Biochemist: The target is an IDEAL domain-containing protein from Bacillaceae, possibly just one domain of it.

Target sequence: MIGKGVRTEMKKTANSRKRPDGDKRMAVLRLELDYELATLYEAMMENDEEKKKECKRRLEKLRQELMRLQV

Our starting minibinder, 94 residues long: MSEKLEKLLDKLIELKKEFKENYSDPESASKTLKKIRKVQKKVIKEAKKSEDDPEAMKKVNYVIRSVQYTLWGYAMDALDASEAAKSKKKKKKQ

Folding the sequences together gives this model.
């Protein structure tokens, strides 16, 4: 359903807190979250401090983006 | 909402609880994360069959969001604990 009709759906700026662009971005953020969580736990098992710090930064940014899109 | 979709959402909720119990053990938590990813994919696939049902879609989105926030929060707690333990090792001699 989402992939069909992106062009034909009504675009309304006034009431579009849930724009089609936002739904696509949410799907991307879910995938990024899954990736970063897996990478974080690999970094903890490997004791890779550089990876831990990078994953932490990325996860903090992902949280902010997820919160922004859901309002 | 279909019974299949409801059972999948219940499984996600159970796996979220499992992660809450094992988030500080990286090996166990990694396995639970893989289970959650697989079930989330099934939820999304099954939810497409119910796109016409706004209440079903609201519940699906709520559960997935709740799971994602829980995973994020507990994983960050695990990282903080890992950093605290490492800091103690650096300050202490063998």
């Amino acid at each position: 359903m989402i992939g069909k009709g992106v062009r034909t759906e009504m675009k309304k700026t006034a009431n579009s807190r849930k724009r089609p662009d936002g739904d696509k971005r949410m799907a991307v953020l879910r995938l990024e979250l899954d990736y970063e969580l897996a990478t974080l736990y690999e970094a903890m098992m490997e004791n890779d401090e550089e990876k831990k710090k990078e994953c932490k930064r990325r996860l903090e940014k992902l949280r902010q983006e997820l919160m922004r899109l859901q309002v | 909402m279909s019974e299949k979709l409801e059972k999948l959402l219940d499984k996600l909720i159970e796996l979220k609880k499992e992660f809450k119990e094992n988030y500080s053990d990286p090996e166990s938590a990694s396995k639970t994360l893989k289970k959650i990813r697989k079930v989330q994919k099934k939820v999304i696939k099954e939810a497409k069959k119910s796109e016409d049902d706004p209440e079903a879609m609201k519940k699906v989105n709520y559960v997935i969001r709740s799971v994602q926030y829980t995973l994020w929060g507990y994983a960050m707690d695990a990282l903080d604990a890992s950093e605290a333990a490492k800091s103690k090792k650096k300050k202490k001699k063998q």

What is the site like?

Structural biologist: It is mostly helical, with target L37, L40, Y41, M44 and M45 offering a largely nonpolar surface, alongside charged R30, K52 and K56. All the structures and binding effects here are computed, and would need experiments to confirm them.

Biochemist: With the start as the baseline, what do the binder replacements F19D and E83V do?

Structural biologist: Predicted affinity decreases sharply. In the baseline, F19 rests against target Y41 and E83 forms a salt bridge with target K56. The replacements remove the ring and the charge involved, but this design cannot be placed reliably, so its contacts are unknown.

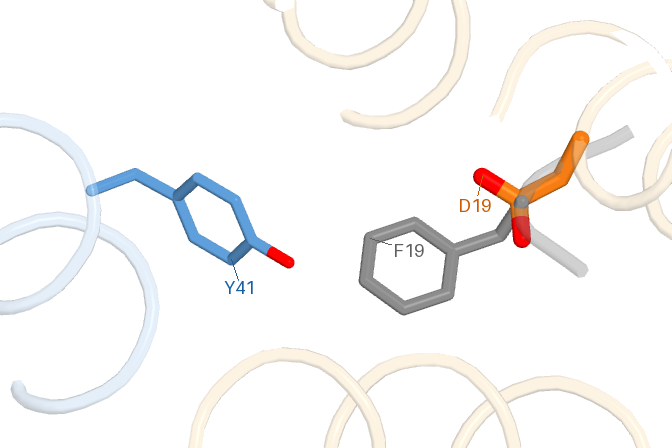
F19D beside target Y41, with the old side chain gray, the new one orange and the target blue. These views use one predicted model apiece and draw its polar contacts as dashes; the description keeps to bonds found in a majority of the models.

Biochemist: And F19P with A78S?

Structural biologist: That is a far poorer predicted binder, with no dependable pose. Proline may disrupt the binder's first helix, while serine adds polarity where A78 meets target M44.

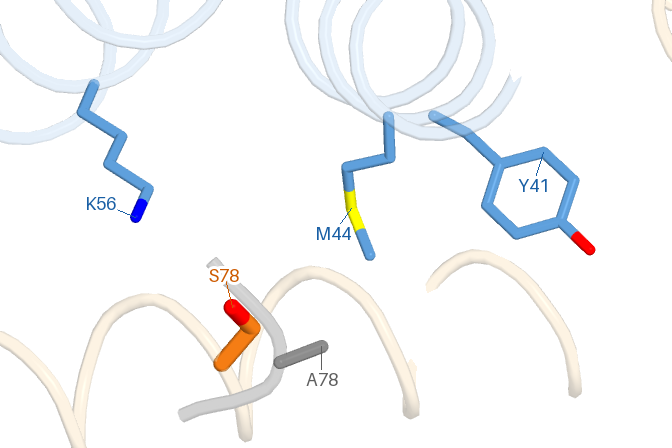
A78S with target Y41, M44 and K56.

Biochemist: What about E27A and R65K?

Structural biologist: The design is inferior by the score. Binder position 27 only grazes target M45 either way. Lysine still touches target Q70 but loses arginine's hydrogen bond to it, which may outweigh a new contact between binder I44 and target L31.

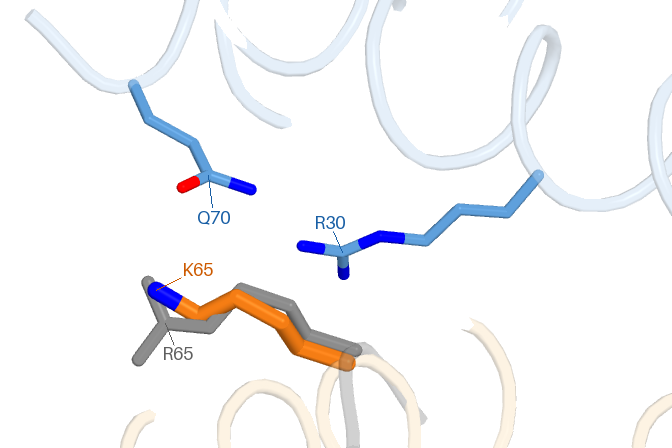
R65K with target R30 and Q70.

Biochemist: How does F19R with A78N fare?

Structural biologist: It is predicted to diminish binding greatly. No trustworthy pose emerges, but the nonpolar partners of target Y41 and M44 both become polar, and presumably costlier to bury.

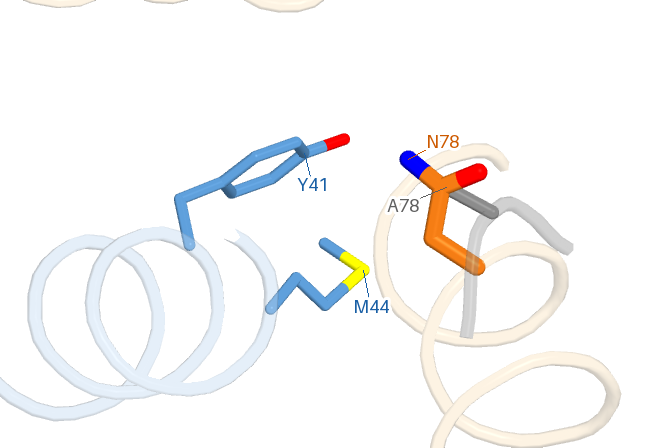
A78N with target Y41 and M44.

Biochemist: L33A and L79E?

Structural biologist: Predicted affinity decreases steeply, and the placement is uncertain. Binder L33 normally covers target L37 and Y41, while L79 lies against target L40, K52 and K56. Alanine may leave a gap, and glutamate may suit that leucine poorly despite the nearby lysines.

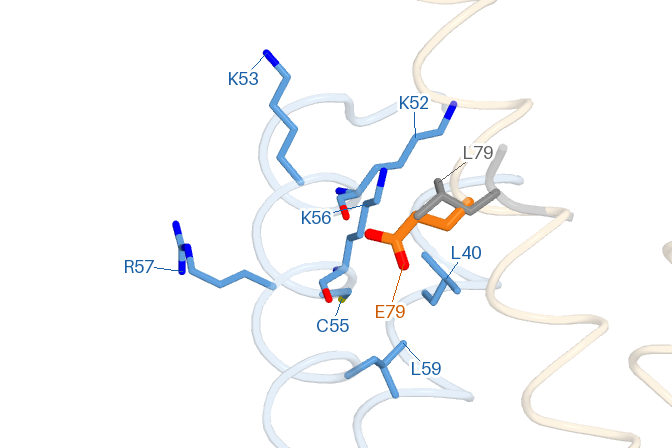
L79E among target L40, K52, K56 and L59.

Biochemist: What happens with L33E and K86Y?

Structural biologist: They give a poorer predicted binder, without a reliable pose. A charge replaces the leucine facing target L37 and Y41, and tyrosine cannot keep K86's salt bridge to target E49. Either could matter.

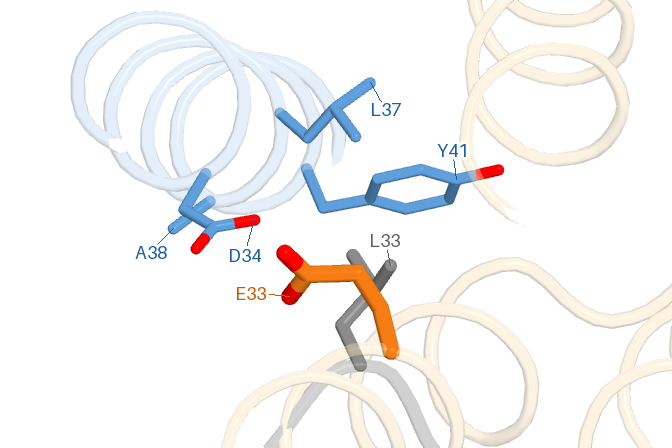
L33E with target D34, L37, A38 and Y41.

Biochemist: And Y23N with A29I?

Structural biologist: By the score, that design is far inferior. Both original residues engage target Y41, Y23 through a backbone hydrogen bond and A29 through packing. Isoleucine might crowd the ring, though the model is too uncertain to show it.

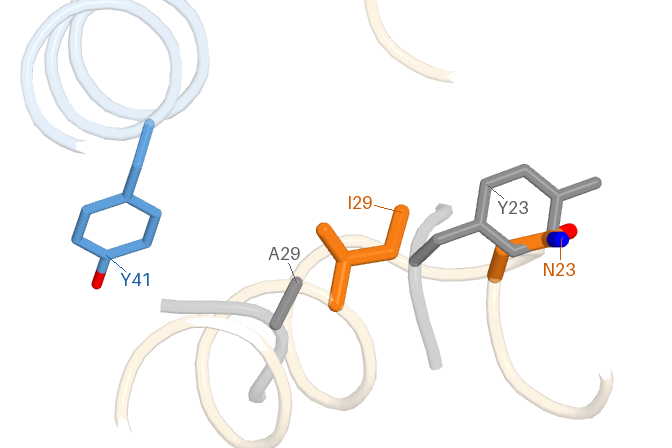
A29I and Y23N around target Y41.

Biochemist: Suppose R65K comes with Y69R.

Structural biologist: Predicted affinity decreases greatly, leaving no credible pose. Both R65 and Y69 hydrogen-bond to target Q70 in the baseline. The drop exceeds that of the earlier R65K design, which casts suspicion on Y69R without isolating it.

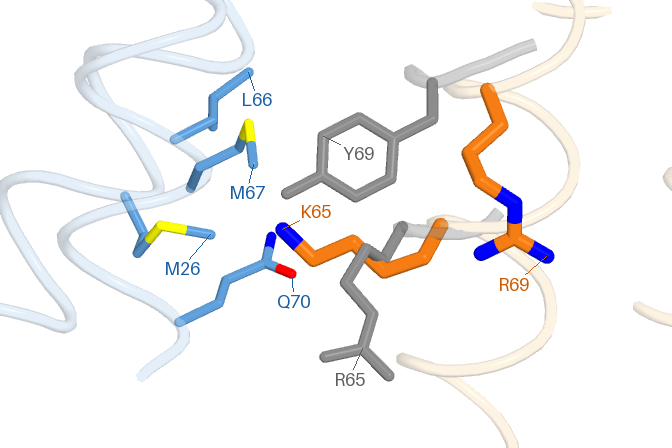
R65K and Y69R with target M26, L66, M67 and Q70.

Biochemist: What of F19L and A75S?

Structural biologist: This is a much poorer predicted binder, and its position is unresolved. F19 and A75 both lean on target Y41, so perhaps leucine cannot stand in for the ring, or serine's hydroxyl is hard to bury.

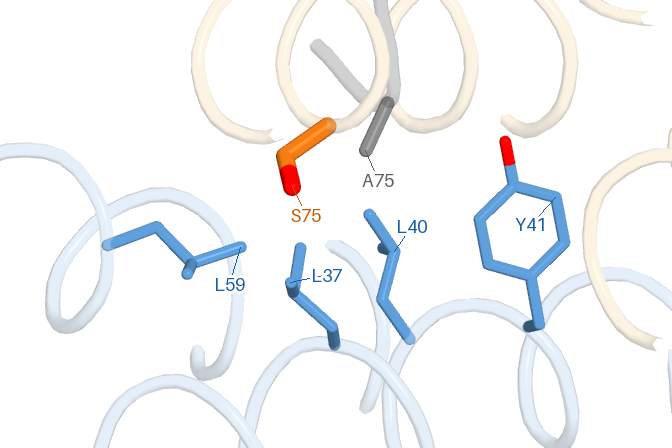
A75S with target L37, L40, Y41 and L59.

Biochemist: How about P26L and K86Q?

Structural biologist: They are predicted to boost binding, and this design becomes the baseline. P26 touches target Y41 and M45; leucine keeps both and reaches M44, plausibly covering that nonpolar patch more fully. Q86 gives up the salt bridge to target E49. Elsewhere, binder R37 meets target D34 and Y35, Q68 hydrogen-bonds to the backbone of target R30, and M76 leaves target L59.

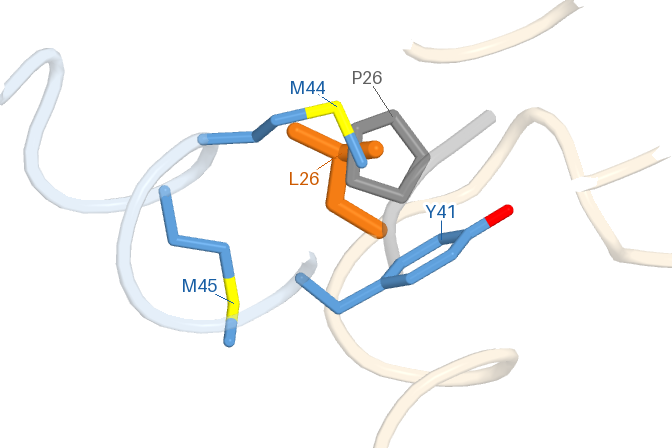
P26L with target Y41, M44 and M45.

Biochemist: From there, R37K and S82H?

Structural biologist: Predicted affinity increases, so both join the baseline. K37 retains target D34 but not Y35. Like serine, H82 touches target M44 and hydrogen-bonds to K52, but its larger polar ring also lies against that lysine and bonds to target N47, which may explain the gain. Target K52 also picks up a salt bridge with binder E83 while losing contact with binder L79.

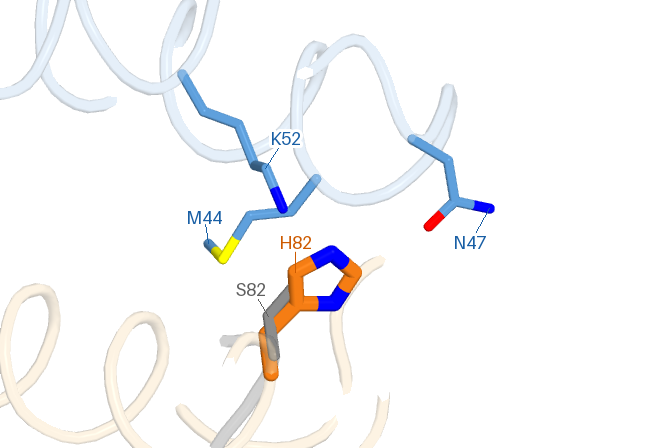
S82H with target M44, N47 and K52.

Biochemist: What do A78F and Q86T do?

Structural biologist: The pair is predicted to diminish binding severely, with no convincing pose. A78 only brushes target Y41 and M44 in this baseline, yet a phenyl ring may not fit there. Threonine may also be too short for Q86's hydrogen bond to target N47.

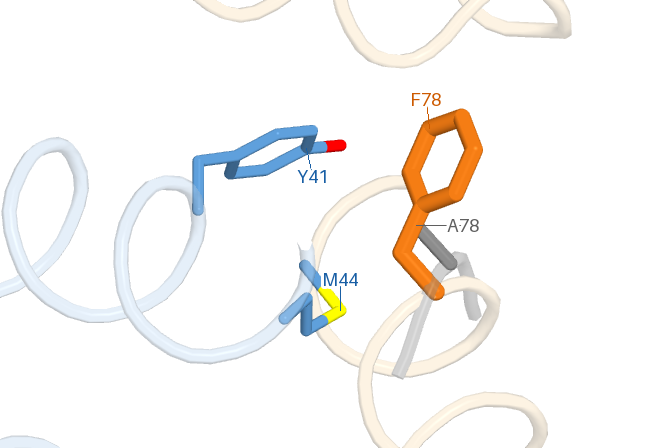
A78F with target Y41 and M44.

Biochemist: And Q68M with A78V?

Structural biologist: That design is far inferior by the score. Q68 hydrogen-bonds to target D34 and the R30 backbone, which methionine's side chain cannot mimic. The binder shifts, putting M68 against target D34, L37 and A38, and V78 against target M45. Binder Y23 loses its bond to target Y41, and L26 loses both target methionines.

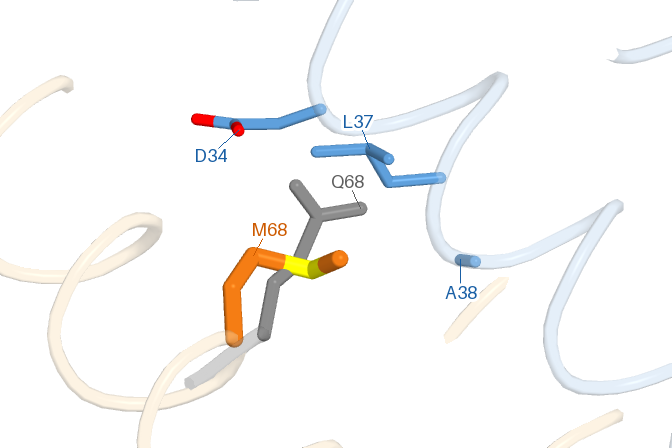
Q68M with target D34, L37 and A38.

Biochemist: A29M and E83D?

Structural biologist: Predicted affinity decreases by a wide margin, which the contacts hardly explain. M29 still meets target Y41, and D83 still pairs with target K52 near the like-charged E49. Hydrogen bonds from binder Y23 to target Y41 and binder N61 to target R30 disappear, the former perhaps through added bulk at position 29.

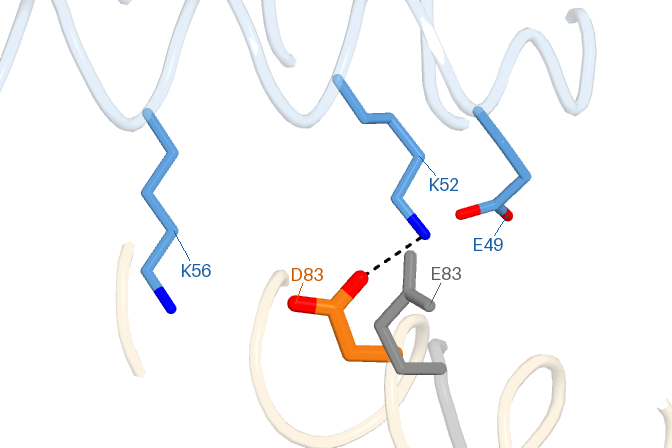
E83D with target E49, K52 and K56.

Biochemist: What about Y69L with W72I?

Structural biologist: It is a better predicted binder and becomes the baseline. Y69 has no stable contact by this stage, whereas leucine reaches target L66 and M67. I72 keeps target R63 and trades target L59 for L33. Smaller aliphatic side chains may let the helices settle together: binder Q40, N61 and Y62 gain contacts with target R30, D23 and V71, respectively, although some others vanish, including binder K34's salt bridge to target E42.

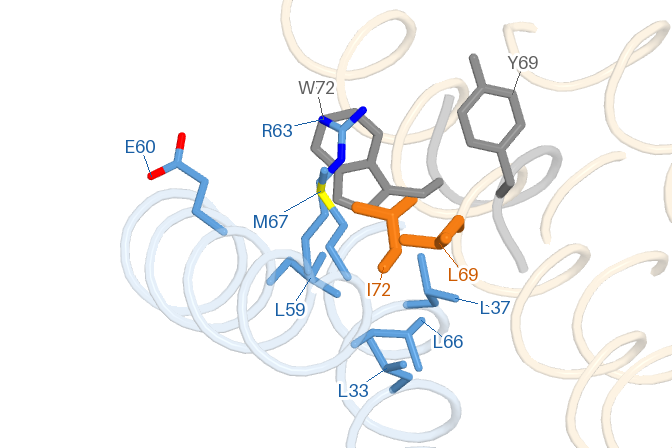
W72I and Y69L with target L33, L59, R63, L66 and M67.

Biochemist: How do R65M and L69A fare?

Structural biologist: They are predicted to diminish binding. R65 hydrogen-bonds to the target backbone at L66, M67 and L69; methionine still packs nearby but cannot make those bonds. Alanine scarcely reaches target L66 and loses M67. Both losses probably contribute.

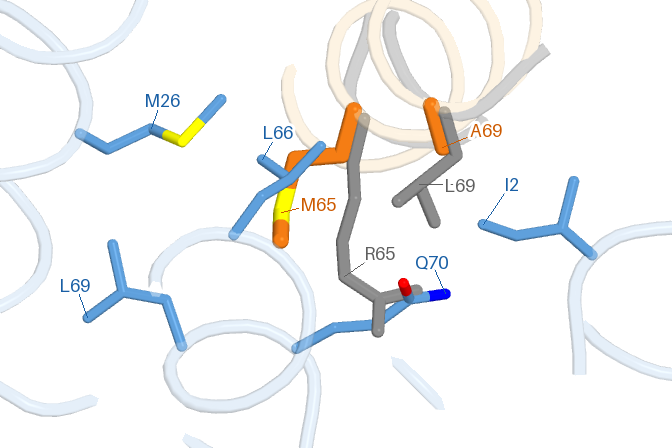
R65M and L69A with target M26, L66, L69 and Q70.

Biochemist: And I44M with M76F?

Structural biologist: Predicted affinity is essentially unchanged, so the baseline stays. Either residue at binder position 44 merely skims target R30, and F76 covers target K56, L59 and E60 as methionine does.

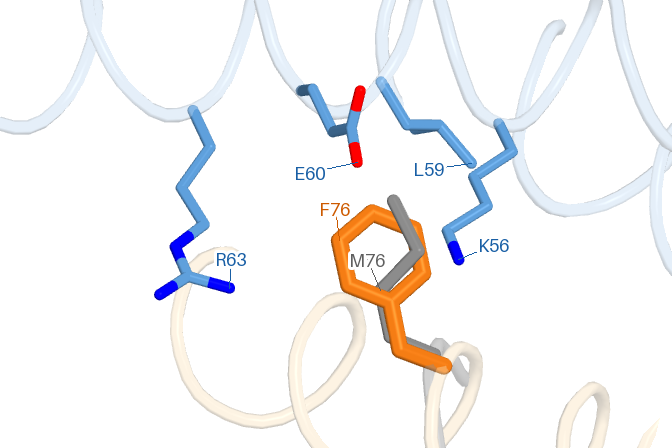
M76F with target K56, L59, E60 and R63.

Biochemist: Which design is best overall?

Structural biologist: The one carrying P26L, R37K, Y69L, W72I, S82H and K86Q. It is far superior to the start by the score, with a confidently predicted interface.

Its sequence: MSEKLEKLLDKLIELKKEFKENYSDLESASKTLKKIKKVQKKVIKEAKKSEDDPEAMKKVNYVIRSVQLTLIGYAMDALDAHEAAQSKKKKKKQ

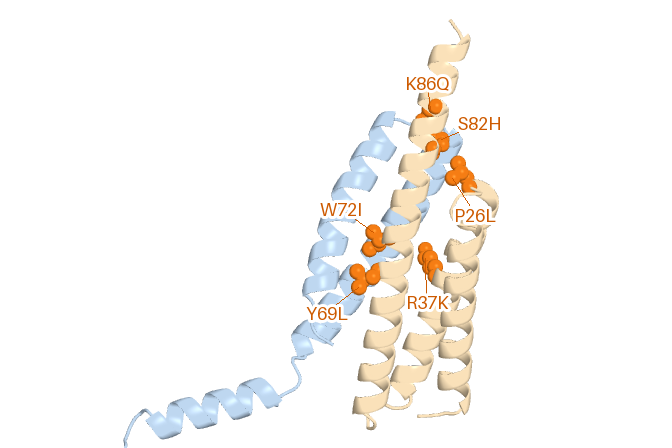
The final complex, target pale blue and binder pale orange, with side chains that differ from the start as orange spheres.

Biochemist: So what does this target want from a binder?

Structural biologist: The replacements come in pairs, so individual preferences are inferences. The predictions favor nonpolar cover around target Y41 from binder F19, L26, a small A29 and L33, plus Y23's backbone hydrogen bond. Along the binder's third helix, they favor aliphatic residues at 69, 72 and 79, and accept methionine or phenylalanine at 76. They also favor specific hydrogen bonds: R65 to the target's C-terminal backbone, Q68 to target D34, and H82 to target N47 and K52.

They disfavor designs that replace binder F19, enlarge A29 or A78, put charge at 33 or 79, or remove the hydrogen-bonding groups at 65 and 68.